Editing a minibinder against a bacterial AAA-type ATPase

The target was a bacterial ATPase AAA-type core domain-containing protein.

Target sequence: MPNLNSLALSSNVTFFGGGNGLYILDEPEAALSPIKQMAMLTIINELVKKKSQFIIATHSPILMAYPDADIFVIDDDGIMKTPYKKTDNYIITRKFLENPEKMMGYLFE

Starting binder: SSRRSQIIWVGGLTPVMEASGKEEEFARLLARYVRAETDEEKVDALEEFIELLEKVDDPEAERNAEPFRELLEYLRARVAAERASGGSSR

The predicted pose of the binder on its target:
């Protein structure tokens, strides 16, 4: 499995430090399948256990689900620290997946 | 309605940000860093972020700032290399 250092150098990702590094990831999910996003959570968890710091700009409800992270929603009106389950990313994705046919009905009216 | 929000996930810095009472200011600077289109803009945001970290009277804050200073050096070197290679974009 490629390590996060290798991924950090590939695009809009910034890495500094060894095992106590800083990782700044800008929409890292854009090139990743859901299974690969889950694998990224595993790598993030291993690095956080080793005192690494992460700042991730993301819209992925999979990456956002990491339990020990703070989520900030930033818009023109300000910044709001928001619980995962109160984010639009979680709410809309959950509702869509519970009943995709119903959601398609709303979208195509 | 359409939201143009950015979602910033933060791990490893939460205690420092909470202890300062300035979580919103830290998050705003991080968002500015991530949204920046040039290395020069990233340097500006990062300098302000580090200044804010240095104002927190907490030994953990100083240790946590060290990787950001390394990042700042890296970005400054990249900006200098771009200027040395013959110029700004038109």
């Amino acid at each position: 499995m490629p390590n996060l250092n290798s991924l950090a150098l590939s695009s809009n990702v910034t890495f500094f430090g060894g095992g106590n590094g800083l990782y700044i990831l800008d929409e890292p999910e854009a090139a990743l399948s859901p299974i690969k996003q889950m694998a990224m959570l595993t790598i993030i968890n291993e690095l956080v256990k080793k005192k690494s710091q992460f700042i991730i700009a993301t819209h992925s409800p999979i990456l956002m689900a990491y339990p020990d992270a703070d989520i900030f929603v930033i818009d023109d009106d300000g910044i709001m620290k928001t619980p995962y389950k109160k984010t639009d990313n979680y709410i809309i994705t959950r509702k869509f997946l519970e009943n995709p046919e119903k959601m398609m009905g709303y979208l195509f009216e | 309605s359409s939201r143009r929000s950015q979602i910033i996930w933060v791990g490893g810095l939460t205690p420092v940000m909470e202890a300062s009472g300035k979580e919103e200011e830290f998050a705003r600077l991080l968002a500015r860093y991530v949204r920046a289109e040039t290395d020069e803009e990233k340097v500006d945001a990062l300098e302000e972020f580090i200044e804010l970290l240095e104002k927190v009277d907490d030994p953990e804050a100083e240790r946590n700032a060290e990787p950001f200073r390394e990042l700042l050096e890296y970005l400054r070197a990249r900006v200098a290399a771009e200027r040395a290679s013959g110029g700004s974009s038109r």

All structures and outcomes here were computed, and no judgment of binding was tested by experiment.

1. The first candidate changed binder Q to R at position 6 and R to L at 28. Strand residue Q6 had paired its backbone with target I74, and helical R28 had touched target I79. The candidate tied in silico, so the starting design remained the reference. R6 paired with target T58 instead, while L28 kept the I79 contact, which apparently needed no charge.

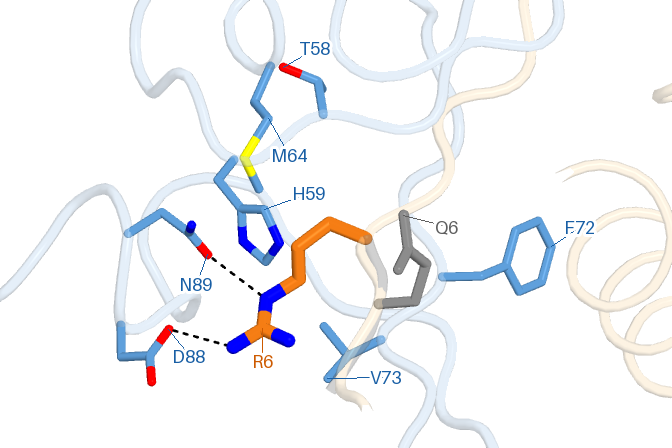
Q to R at position 6 near target T58, M64 and N89, with the old side chain gray, the new one orange and target residues blue. Each close-up shows one of several predicted models, with close polar atoms joined by dashes; the discussion ignores those that don't recur across predictions.

2. Three helical edits followed: E to D at position 23, A to Y at 31 and N to L at 64. E23 had formed a salt bridge with target K81, A31 had touched target I74, and N64 target Q53. This far better predicted binder became the reference. D23 kept the bridge and reached target F72, Y31 lay against I74, and L64 added a backbone hydrogen bond to Q53. Greater nonpolar coverage may have helped, though no edit was isolated.

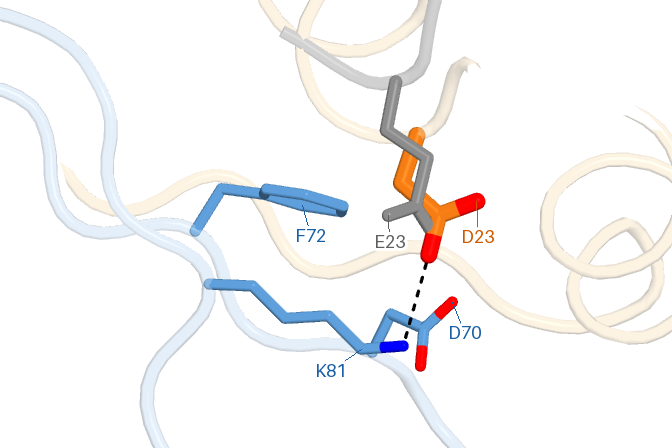
E to D at position 23, with target D70, F72 and K81.

3. Next came I to E at position 8, E to Q at 18 and P to K at 67. I8 had rested on target A57 and paired with F72, E18 had bridged to target K81, and P67 had touched target L22. The candidate was far inferior by the score, and could not be placed reliably on the target. Burying a charge at position 8 was one plausible cause.

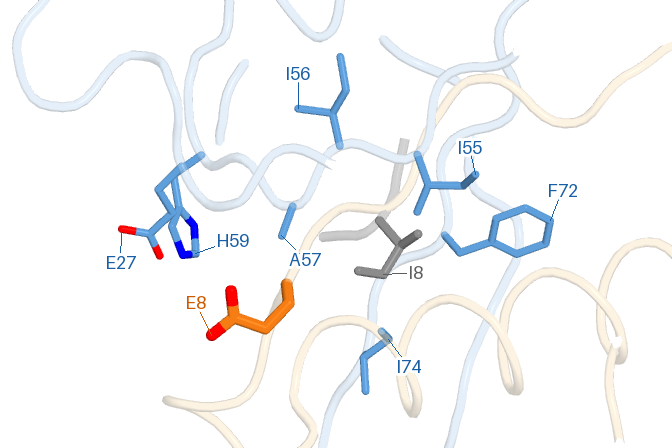
I to E at position 8, overlaid on the earlier pose, with target I55, A57 and F72.

4. In the binder's fourth helix, R became E at position 63 and F became H at 68. R63 had hydrogen-bonded to the backbone of target K51, close to its like charge, and F68 had covered target L22 and I55. The candidate outperformed in silico and took over as the reference. E63 left K51, probably relieving repulsion, while H68 kept L22 and hydrogen-bonded to target Q53. The binder strand also sat one residue out of its former register.

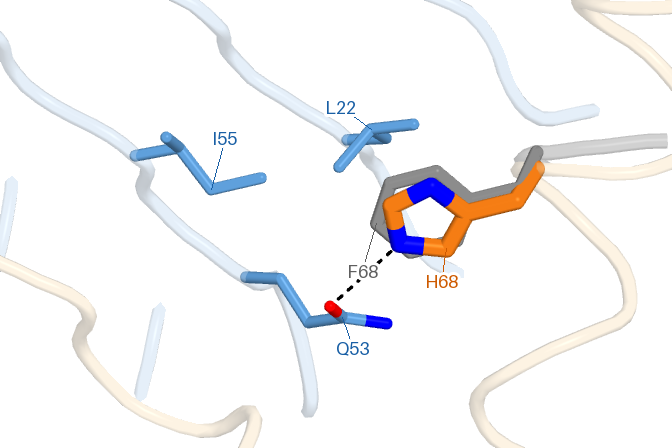
F to H at position 68, with target L22, Q53 and I55.

5. The strand edits were Q to N at position 6 and I to V at 7. Q6 had hydrogen-bonded to target T58, H59 and N89, while I7 had paired with target F72 and touched I55 and I74. A poorer predicted binder resulted. Both shorter residues only grazed the target and lost their backbone bonds, suggesting a loosened strand.

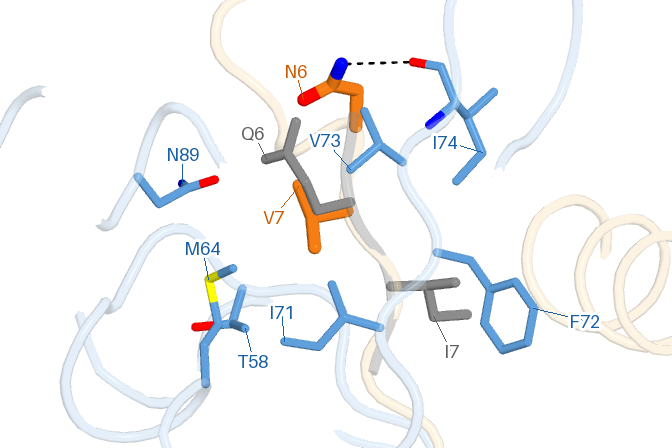
Q to N at position 6 and I to V at 7, the old binder overlaid on the new pose, with target T58, F72 and N89.

6. This candidate took S to R at position 5 and V to I at 10. S5 had paired with target I74, and V10 with target F54, its side chain among V48, Y66 and A69. It underperformed badly in silico. Both backbone pairings disappeared, which probably mattered more than either side chain itself.

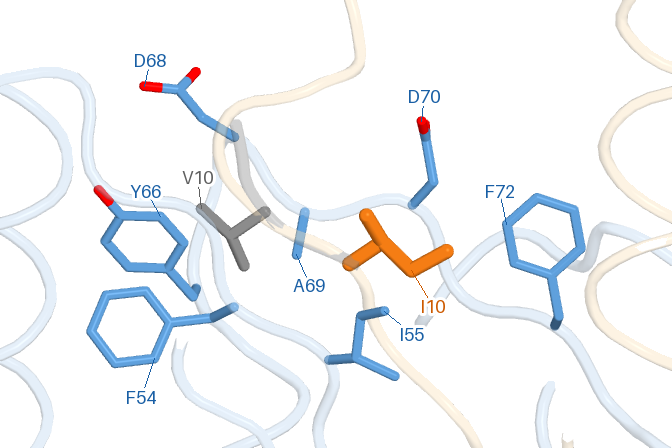
V to I at position 10, with target F54, Y66 and A69.

7. Four edits came together: S to V at position 5, Q to Y at 6, W to F at 9 and Y to F at 31. On the target, S5 had paired with I74, Q6 had bonded to H59 and N89, W9 had bonded to Q53, and Y31 had touched I74. The result was a much poorer predicted binder. Backbone pairing survived and Y6 made broad contact, but the side-chain hydrogen bonds of positions 6 and 9 vanished. Added bulk seemingly could not replace them.

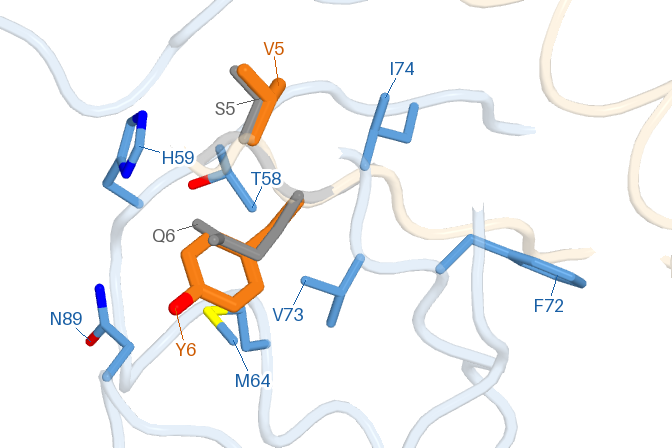
Q to Y at position 6 and S to V at 5, with target H59, I74 and N89.

8. In the second helix, E became R at position 24 and R became Q at 28. E24 had touched target F72, I79 and M80 and bonded to the backbone of K81; R28 had touched I79. By the score, the candidate was far inferior. Q28 kept its contact, but R24 made only a backbone bond to I79, and binder E18 lost its bridge to K81. A positive charge near that lysine may have been unfavorable.

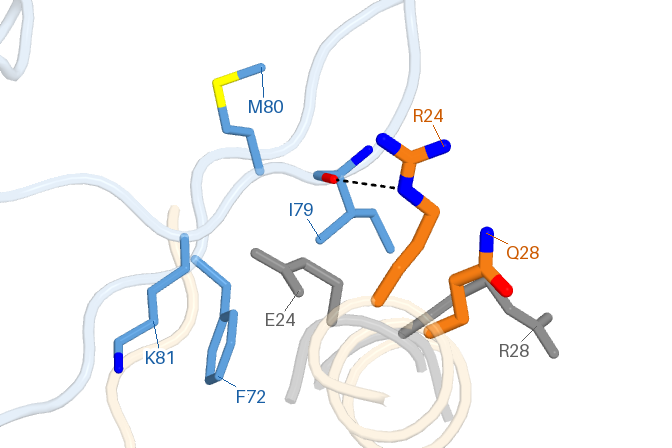
E to R at position 24 and R to Q at 28, with target F72, I79 and K81.

9. The edits were S to R at position 2, a loop residue that had brushed target D76, and Q to N at 6, which had paired with target T58. The candidate underperformed in silico. R2 found no lasting partner, and the strand slipped so that N6 paired with target I74. Binder R4 lost its salt bridges to target D75 and D88, a likely cost of the shift.

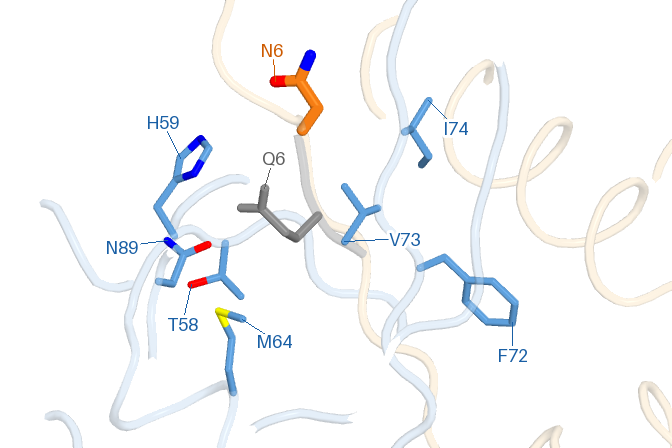
Q to N at position 6, with target T58, I74 and N89.

10. This candidate combined S to R at position 5, I to V at 7 and V to I at 10, residues that had paired with target I74, F72 and F54 respectively. It was a far poorer predicted binder. The pairings held and R5 bridged to target D26, but V7 lost side-chain contact with target I55 and F72, and I10 with V48 and F54. Thinner packing may have been responsible.

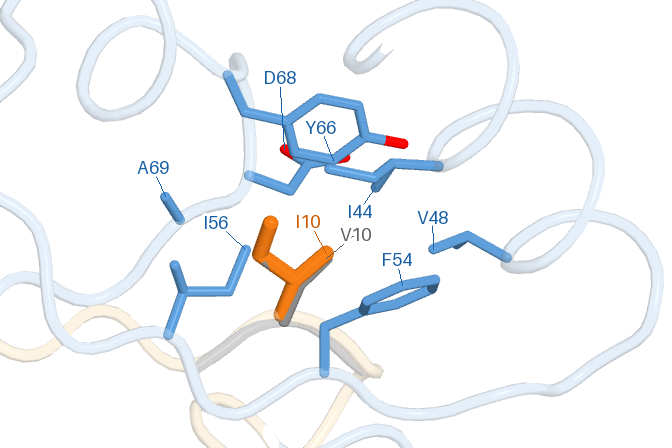
V to I at position 10, with target V48, F54 and Y66.

11. The edits were Q to N at position 6, V to I at 10, P to A at 15 and A to Q at 27. Q6 had bonded to target T58, H59 and N89, V10 had sat among target V48, F54, Y66 and A69, P15 had lacked a steady contact, and A27 had touched target F72. Superior by the score, this became the reference. N6 gained a second bond to T58, I10 kept valine's contacts, Q27 also reached target I79, and binder T14 engaged target D70 and F72. N6 and I10 had each appeared in poorer candidates, so their value apparently depended on the accompanying edits.

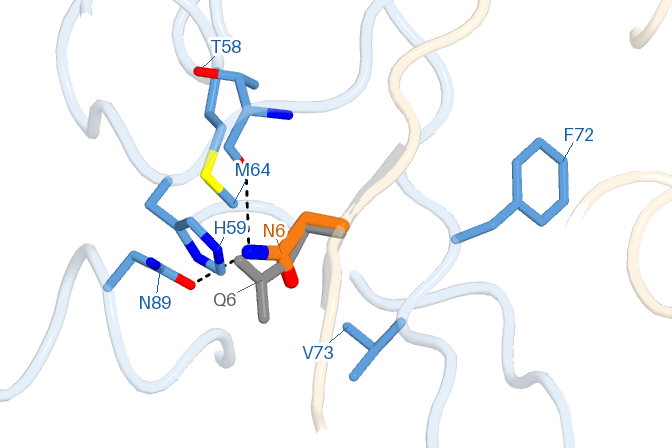
Q to N at position 6, with target T58, M64 and N89.

12. Next were R to Q at position 3, I to F at 10 and R to T at 35. R3 had skimmed target I74 to D76, I10 had occupied the nonpolar patch around target F54, and R35 had bridged to D76. The candidate was inferior by the score. Q3 remained peripheral, T35 lost the bridge, and F10 traded target V48 for I44 and I56. The ring may have fitted less well.

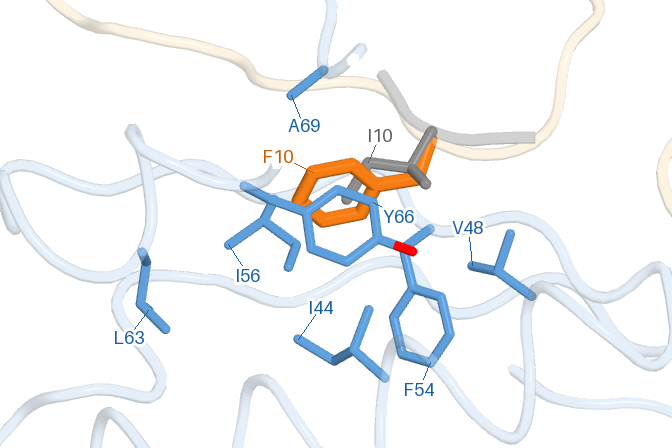
I to F at position 10, with target I44, V48, F54 and I56.

13. This candidate changed N to L at position 6, I to V at 10, M to R at 17 and Y to V at 31. On the target, N6 had bonded to T58 and N89, I10 had lain against F54, and Y31 had covered I74, G78 and I79 while bonding to the backbone of D75 and D76; M17 had no steady partner. It underperformed severely in silico, and its placement was uncertain. Removing hydrogen-bonding side chains at both 6 and 31 was a plausible reason.

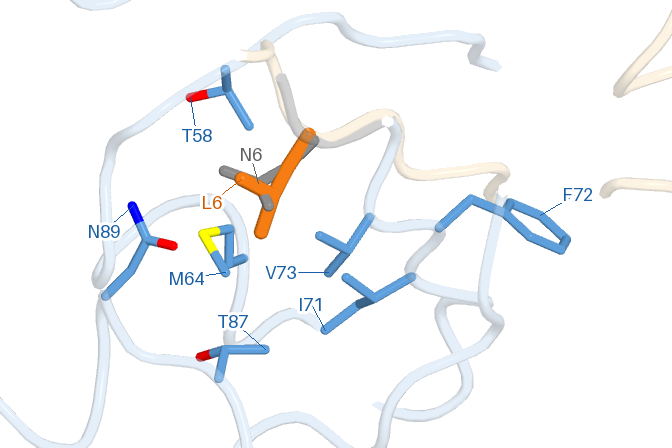
N to L at position 6, with target T58, M64 and N89.

14. Here S became R at position 5, which had paired with target I74, and M became L at 17, which had no regular target contact. The candidate was a better predicted binder and replaced the reference. R5 kept the pairing and L17 stayed off the target, so the contacts did not explain the gain.

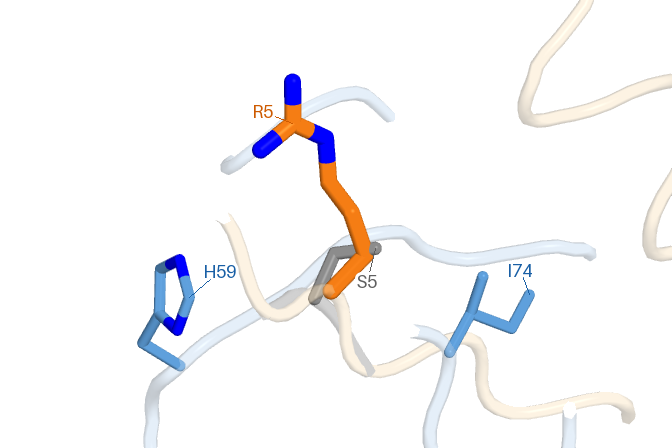
S to R at position 5, with target H59 and I74.

15. The edits were W to G at position 9, E to I at 18 and Y to F at 74. W9 had covered target I55, E18 had bridged to target K81, and Y74 had touched target F16. The score placed this candidate far below the reference. F74 kept its contact, but the I55 contact and the bridge were gone. Flexible glycine may also have destabilized the strand.

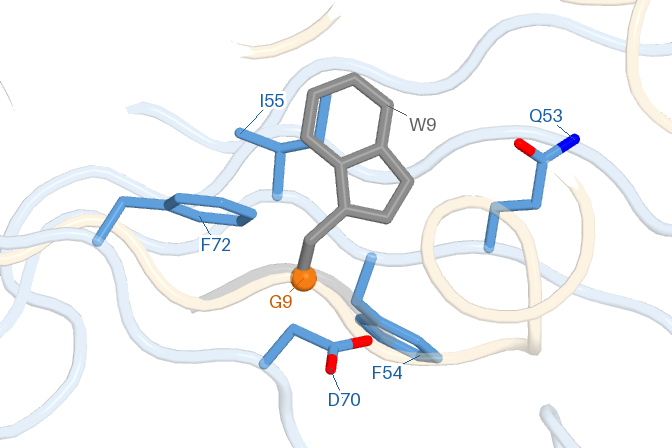
W to G at position 9, with target I55, D70 and F72.

16. Four edits followed: R to S at position 5, I to V at 10, Y to A at 31 and H to F at 68. On the target, R5 and I10 had paired with I74 and F54, Y31 had spanned I74 to I79, and H68 had bonded to Q53. The candidate underperformed in silico. The pairings persisted, but A31 touched only I79 and F68 exchanged the Q53 bond for contact with target I55, both plausible costs.

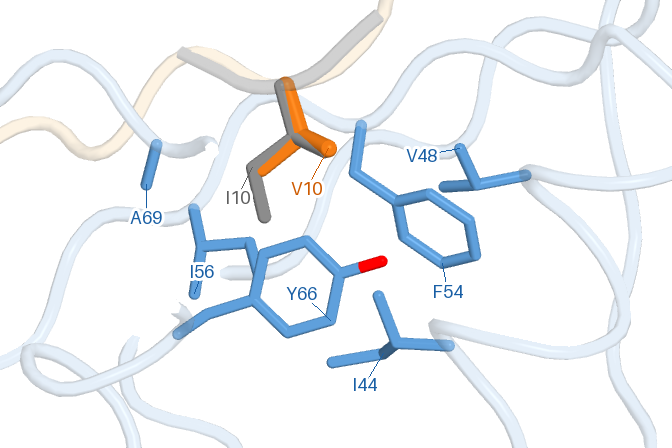
I to V at position 10, with target V48, F54, Y66 and A69.

17. This candidate took R to A at position 5, I to D at 10 and R to L at 35. R5 had paired with target I74, I10 had touched target F54, Y66 and A69, and R35 had bridged to target D76. It was far inferior by the score. A5 stayed paired, L35 lost the bridge, and the D10 side chain touched only Y66. A carboxylate in that nonpolar patch probably paid heavily for shedding water.

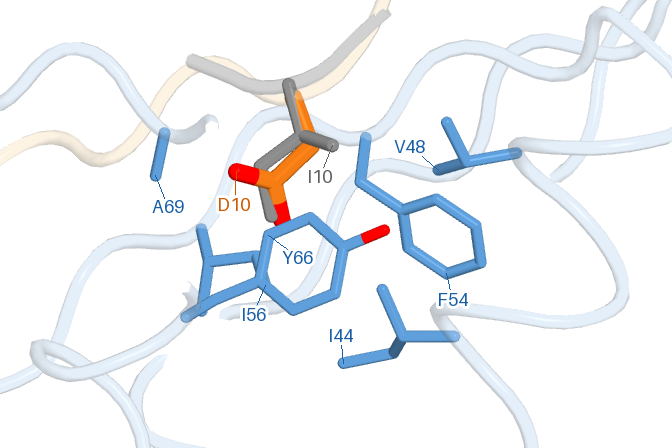
I to D at position 10, with target F54, Y66 and A69.

18. The helical edits were Q to N at position 27, R to W at 35 and L to Q at 71. On the target, Q27 had touched F72 and I79, R35 had bridged to D76, and L71 had touched F16 and I24. Predicted binding was essentially unchanged, and the reference stood. N27 kept only I79, and Q71 kept both neighbors. W35 bonded to the backbone of target D75 and binder R3 took up a bridge to D76, perhaps compensating.

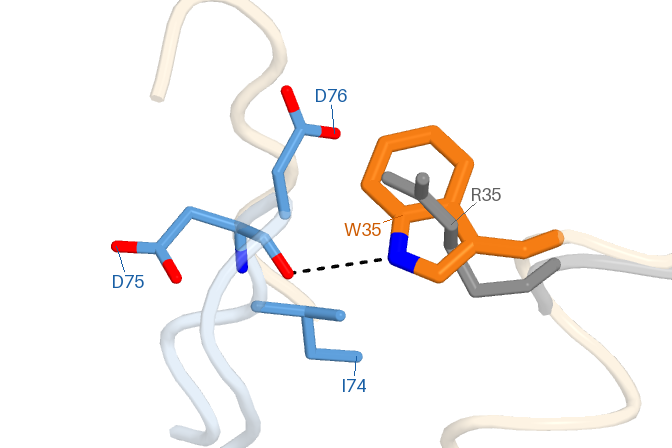
R to W at position 35, with target I74, D75 and D76.

19. Here R became E at position 35, which had bridged to target D76, and L became M at 71, which had rested on target F16 and I24. The candidate matched the reference in silico and did not replace it. M71 preserved its contacts, while E35 merely grazed target I74, suggesting that the bridge contributed little.

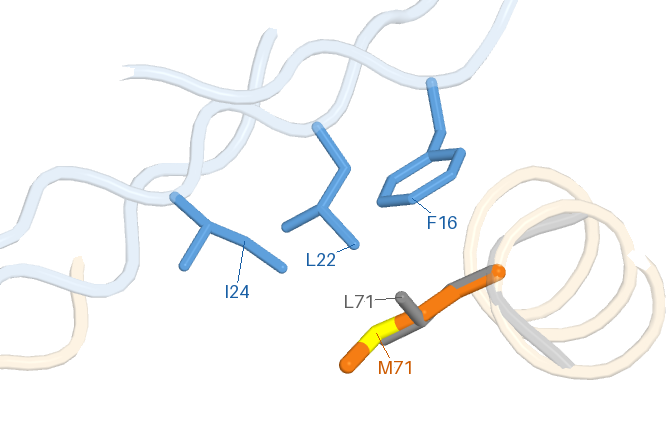
L to M at position 71, with target F16, L22 and I24.

The best design was candidate 14, which carried the edits of candidates 2, 4 and 11 with its own. It was a far better predicted binder than the start, with a confidently modelled interface.

Final binder: SSRRRNIIWIGGLTAVLEASGKDEEFQRLLYRYVRAETDEEKVDALEEFIELLEKVDDPEAEELAEPHRELLEYLRARVAAERASGGSSR

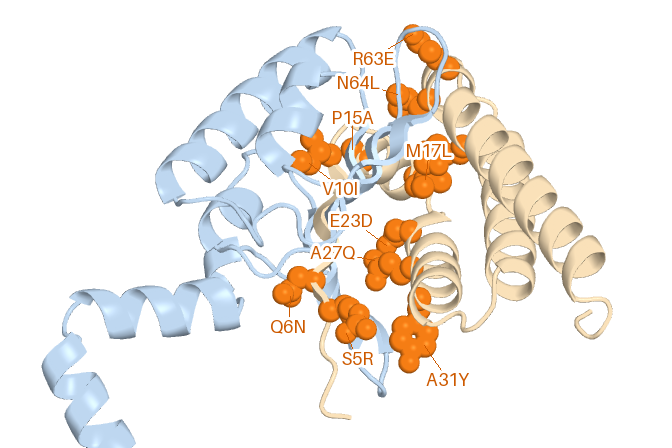
The final complex, with the target pale blue, the binder pale orange and side chains differing from the start as orange spheres.

The predictions favored a binder strand, positions 5 to 10, paired with target F54 to T58 on one side and D70 to I74 on the other. They preferred a hydrogen-bonding amide at 6, isoleucine at 7 and 8, tryptophan at 9, and isoleucine or valine at 10. In the helices, they favored an acid at 18 facing target K81, tyrosine at 31 over target I74 and I79, and leucine at 64 and histidine at 68 beside target Q53. Positions 35 and 71 appeared tolerant.

The predictions argued against acids at 8 or 10, glycine at 9, nonpolar replacements at 6, small residues at 31, and positive charges at 24 or 63 near target lysines. Because every candidate combined edits, these preferences remained inferences.